Client: The target is a lipid-binding hydrolase from Flavobacterium.

Target sequence: MKILKNNIIKLLFGLLIFASFTSCDEGGNPDAGGTTTEAYAGDWFITITDAAGKVQVDHALHATYNTAANDNTMWVDDWTDKPKNKPVGWYLMSKITVNLENGTFSAPSQANLNDPGSTVTITDGKFEKGAGLSKSGKAVDKISFKATFSYAPSDVLTFTGVKRTGFLEDEY

Starting minibinder: MTGEEAAELALDYLGQDYDPDRVIDAALMYRDGYRNAYLVIILYYDEDDDRERLAHLRVDKDGNVYLEDIR

Consultant: Every structure here is modelled, and every verdict on binding is a prediction drawn from it rather than a measurement.

Client: What does L28Y/R31Y do to the binder?

Consultant: Leu28 makes a backbone hydrogen bond to target Asn66, while Arg31 forms a salt bridge with target Asp43 and rests against Tyr65. The pair is expected to reduce affinity sharply. No reliable binding mode emerges, and neither tyrosine can be blamed alone.

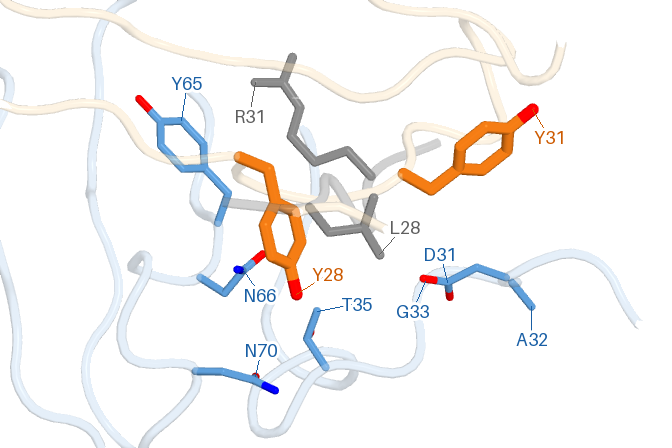
L28Y/R31Y near target Tyr65 and Asn66, with old side chains gray, new ones orange and target residues blue. These views use one predicted model apiece and draw its polar contacts as dashes; the text follows the consensus of the predictions, so the two can differ.

Client: And L28I alone, at that backbone bond to target Asn66?

Consultant: It is expected to reduce affinity greatly, leaving the binder's placement uncertain. Isoleucine branches next to the backbone, which may disturb the loop shape that the bond needs.

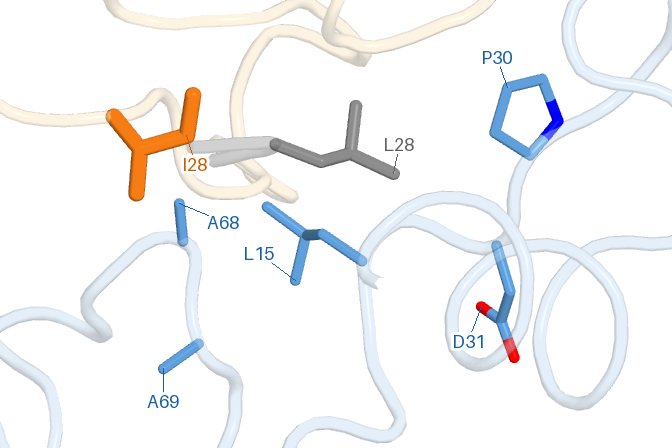
L28I laid onto the baseline pose, near target Pro30 and Ala68.

Client: What about L28F, replacing the same leucine?

Consultant: This variant is expected to enhance affinity and becomes the baseline. Phe28 keeps the backbone bond, and the binder shifts so that its His56 hydrogen-bonds to target Asp77. Like leucine, phenylalanine branches farther out, which may suit the loop.

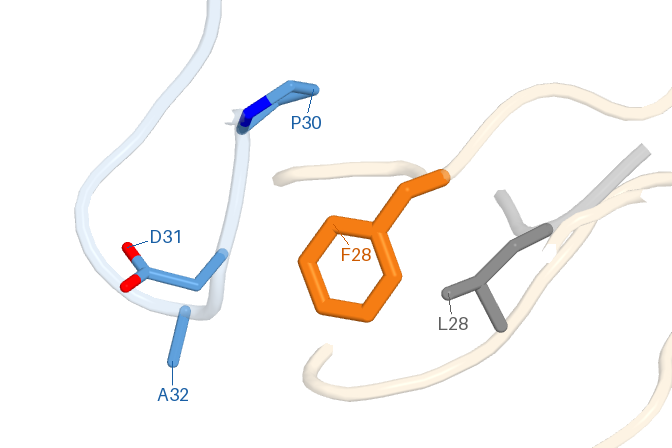
L28F beside target Pro30, Asp31 and Ala32.

Client: How does A27W fare?

Consultant: Ala27, on the binder's first strand, nestles against target Thr67 and Ala68. Tryptophan there is expected to reduce affinity severely. No convincing complex forms, probably because the large ring has no room against that target loop.

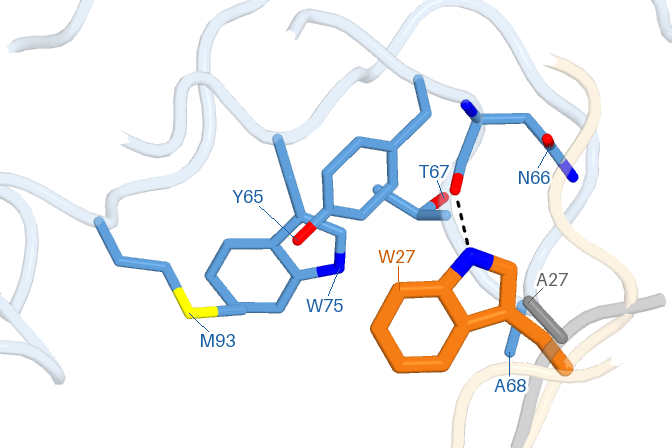
A27W with target Thr67, Ala68 and Trp75.

Client: And I70L?

Consultant: Ile70, on the binder's fourth strand, has no lasting contact with the target. The replacement is expected to enhance affinity, so it joins Phe28 in the baseline. Leu70 makes no steady contact either, so the contacts don't explain the gain.

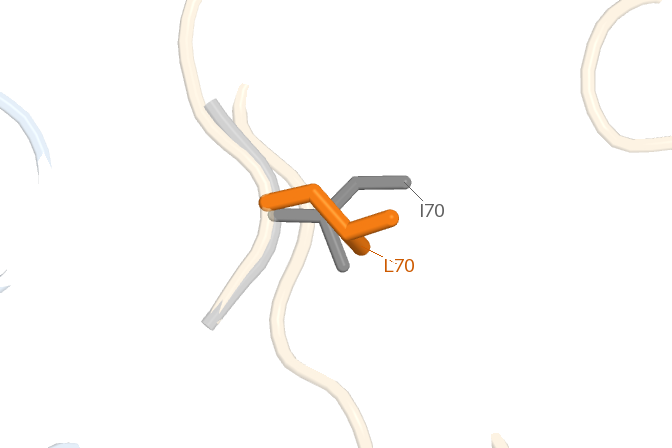
I70L, with the old binder laid onto the new pose and no target residue close enough to draw.

Client: What happens with V23I/I24F on the first strand?

Consultant: Val23 has no regular target partner, whereas Ile24 lies against target Trp75. Together the replacements are expected to reduce affinity. Ile23 still lacks a partner, Phe24 meets target Leu113 instead, and binder Asp69 loses target Trp79 as the pose moves. The ring may fit poorly, though its effect isn't isolated.

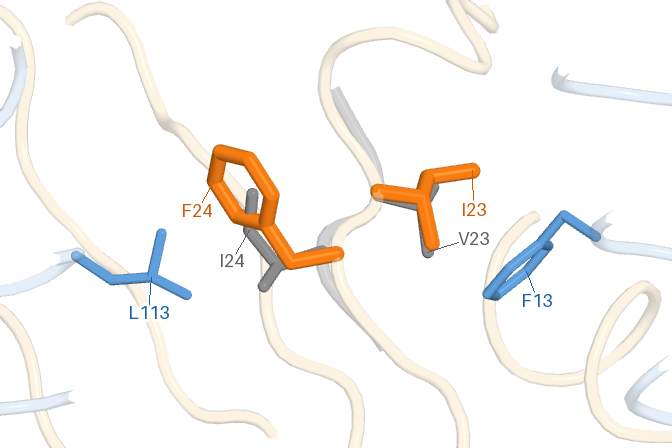
V23I/I24F near target Phe13 and Leu113, with the old binder laid onto the new pose.

Client: Suppose that isoleucine against target Trp75 becomes aspartate, I24D?

Consultant: That is expected to reduce affinity steeply, and the binder finds no dependable position. A carboxylate is costly to remove from water and probably cannot replace hydrophobic packing on the tryptophan.

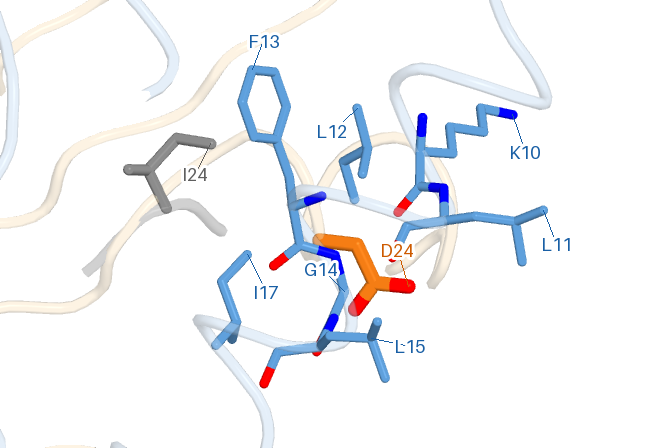
I24D overlaid on the baseline pose, near target Leu11, Leu12 and Phe13.

Client: What about its neighbour, with D25W?

Consultant: Asp25 touches target Thr67, Ala68 and Trp75, hydrogen-bonding to Trp75 and the Ala68 backbone. This variant is expected to reduce affinity greatly. Its docking is unresolved, plausibly because tryptophan crowds the site and cannot accept hydrogen bonds as aspartate does.

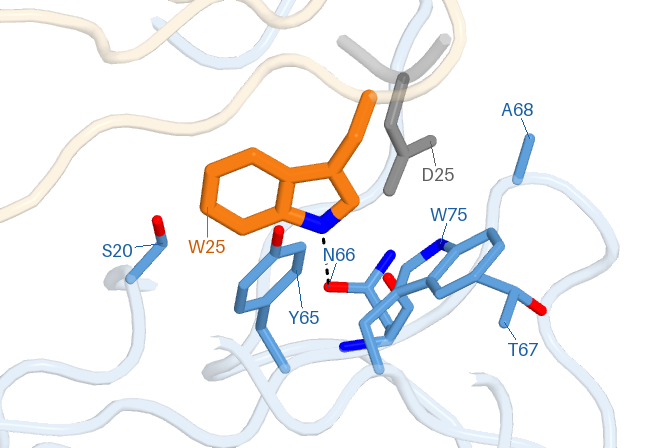
D25W among target Thr67, Ala68 and Trp75.

Client: How does R71K compare with the baseline?

Consultant: The binder's terminal Arg71 forms a salt bridge with target Asp77, touches Trp79 and Asn114, and hydrogen-bonds to the latter. Lysine is expected to reduce affinity. It keeps the bridge and the Asn114 packing but loses the hydrogen bond and Trp79, while a shift brings binder Asp69 near the like charge of target Asp81. Arginine's flat, hydrogen-bonding head apparently offers more than charge.

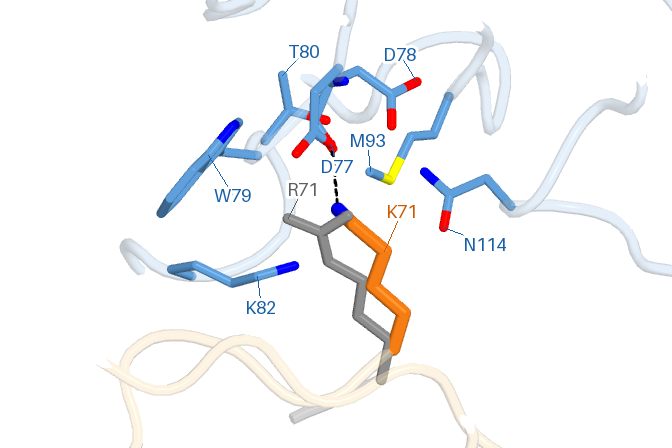
R71K with target Asp77, Trp79 and Asn114.

Client: And Y18I?

Consultant: Tyr18 sits in a binder loop without persistent target contact. Replacing it is expected to reduce affinity sharply, with no trustworthy pose remaining. The contacts offer no explanation, though the tyrosine may support the binder's fold.

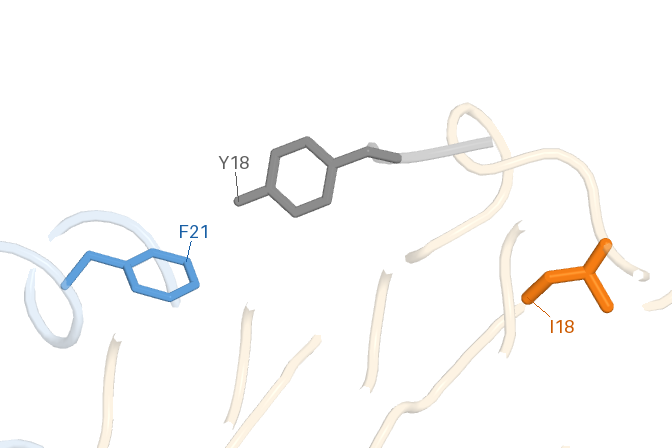
Y18I placed on the baseline pose, near target Phe21.

Client: What comes of I24V/A27Y?

Consultant: Ile24 leans on target Trp75, and binder Ala27 on target Thr67 and Ala68. The combination is expected to reduce affinity severely and yields no settled complex. Crowding by tyrosine would echo A27W, but valine's shorter reach could also contribute.

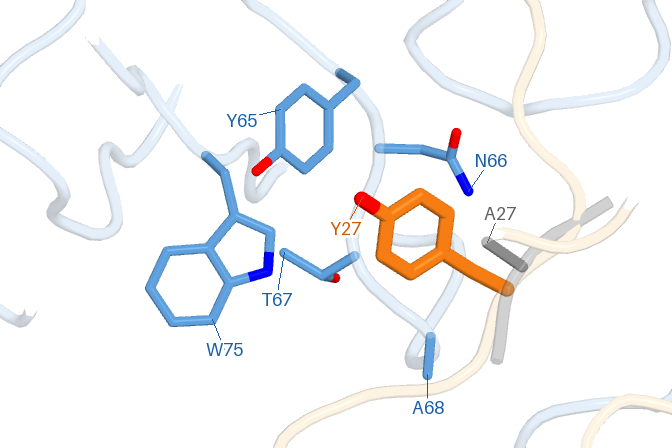
A27Y from this pair, beside target Thr67, Ala68 and Trp75.

Client: And A27G/F28L?

Consultant: Ala27 has those same partners, while Phe28 touches target Pro30 and bonds through its backbone to Asn66. This pair is expected to enhance affinity and becomes the baseline, with Leu70 retained. Leu28 keeps both contacts, and Gly27 only grazes target Ala68. The binder resettles: its Met29 reaches target Thr67 and Ala68, and its Tyr30 gains a backbone hydrogen bond to target Asn66. In exchange, binder Asp25, Tyr30 and His56 lose their links to target Thr67, Gly34 and Asp77, respectively. Glycine may let the loop sit closer, but the credit belongs to the pair.

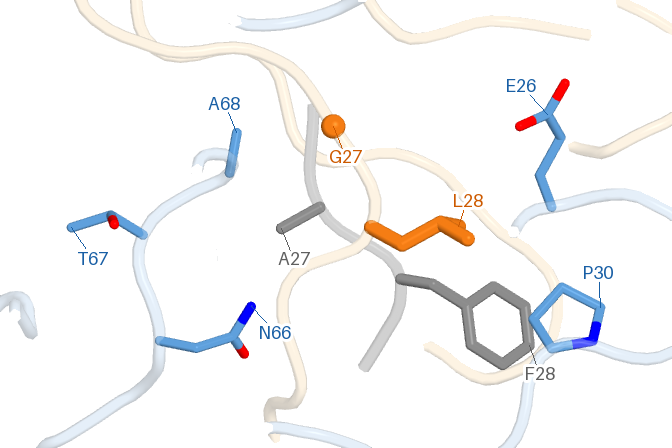
A27G/F28L with target Pro30, Asn66, Thr67 and Ala68.

Client: What does V23G do?

Consultant: Val23 still has no steady target contact. Glycine here is expected to reduce affinity greatly. It gains no contact itself, and in the shifted pose binder Ile24 leaves target Trp75 while binder Tyr18 meets target Leu11. Valine favors strands, so losing it may loosen the one carrying Ile24.

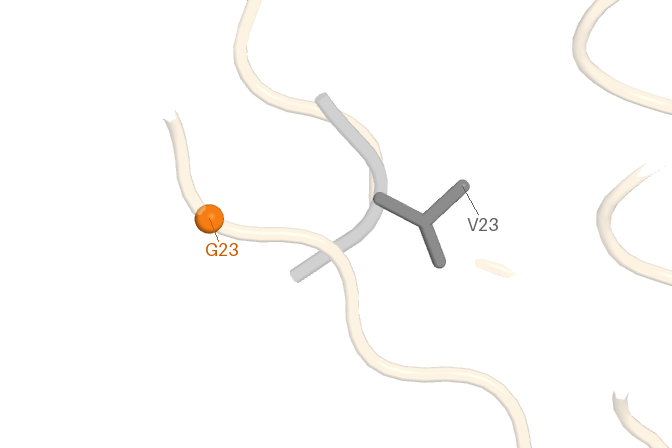
V23G, with the old binder laid onto the new pose and no target residue within drawing range.

Client: How about M29S/R31F in the binder's loop?

Consultant: Met29 spans target Tyr65 through Ala68, and binder Arg31 also rests on that tyrosine. These replacements are expected to reduce affinity steeply. No clear binding mode survives; serine is probably too short to cover that stretch, although phenylalanine may share the blame.

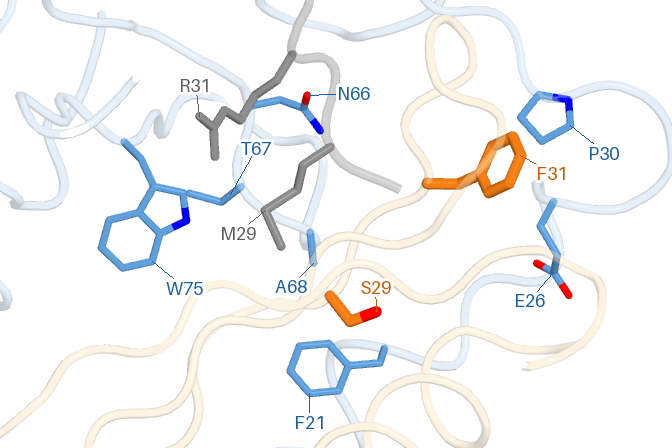
M29S/R31F superimposed on the baseline pose, near target Pro30, Asn66, Thr67 and Ala68.

Client: And A26F/R31W?

Consultant: First-strand Ala26 just brushes target Ala68, while binder Arg31 lies against target Tyr65. The variant is expected to reduce affinity sharply and cannot be placed reliably. Added bulk at either site, or the lost charge, could be responsible.

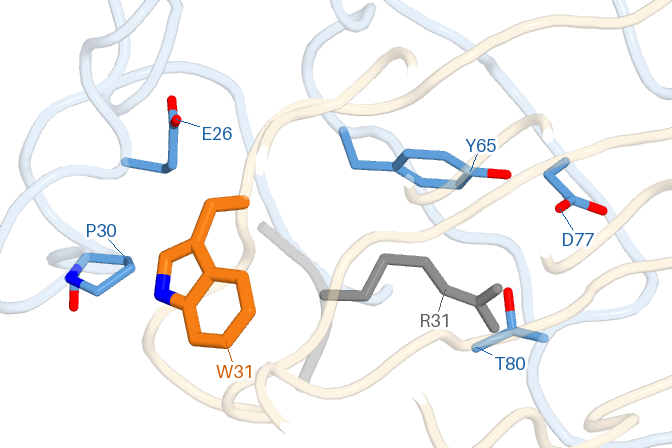
R31W from this pair, laid onto the baseline pose near target Tyr65 and Asp77.

Client: What about I41H?

Consultant: Ile41, on the binder's second strand, contacts target Trp75 and Met93. Histidine is expected to reduce affinity. It keeps Met93 but trades Trp75 for target Tyr65. After the shift, binder Asp25 touches target Thr67, binder Arg31 bridges to target Asp43, and binder Arg35 hydrogen-bonds to the target's Pro30 backbone. However, binder Met29 loses target Asn66, Thr67 and Ala68. The lost packing seems to outweigh the polar gains.

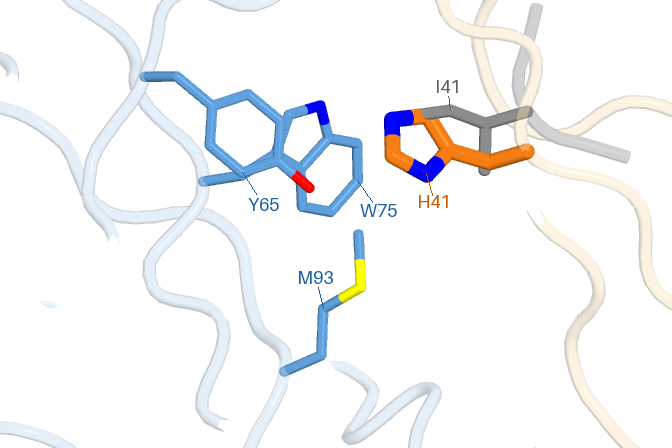
I41H with target Tyr65, Trp75 and Met93.

Client: Which design comes out best overall?

Consultant: The one carrying A27G/I70L, with Leu28 restored. It is expected to enhance affinity greatly over the start, and its interface is modelled with confidence.

Final sequence: MTGEEAAELALDYLGQDYDPDRVIDAGLMYRDGYRNAYLVIILYYDEDDDRERLAHLRVDKDGNVYLEDLR

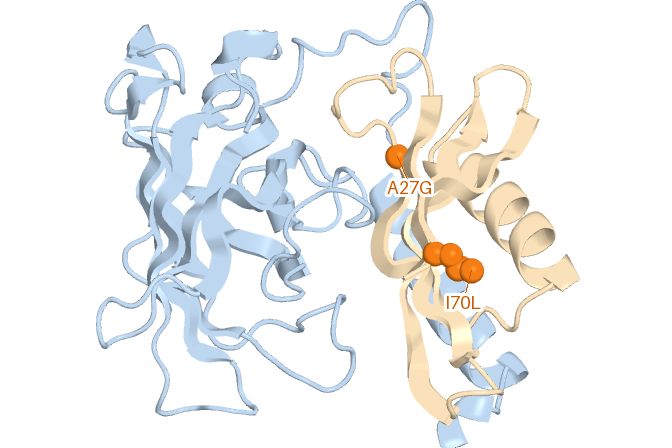
The whole final complex, with the target pale blue, the binder pale orange and the A27G/I70L replacements as orange spheres.

Client: So what does this target want from a binder?

Consultant: The predictions favor hydrophobic strand residues over target Trp75, Met93 and Leu113, notably the binder's Ile24 and Ile41. They also favor two polar anchors on the binder: Asp25, bonding to target Ala68 and Trp75, and Arg71, engaging target Asp77 and Asn114. Along target Tyr65 to Ala68, they prefer a small binder residue at 27, backbone bonds from Leu28 and Tyr30, and the long, flexible Met29. Binder Arg31 rests on target Tyr65, though it is never replaced alone. Away from direct contact, they favor keeping the binder's Tyr18, Val23 and Leu70.

On the binder, they argue against large rings at 25 or 27, negative charge at 24, isoleucine at 28, histidine at 41 and lysine at 71.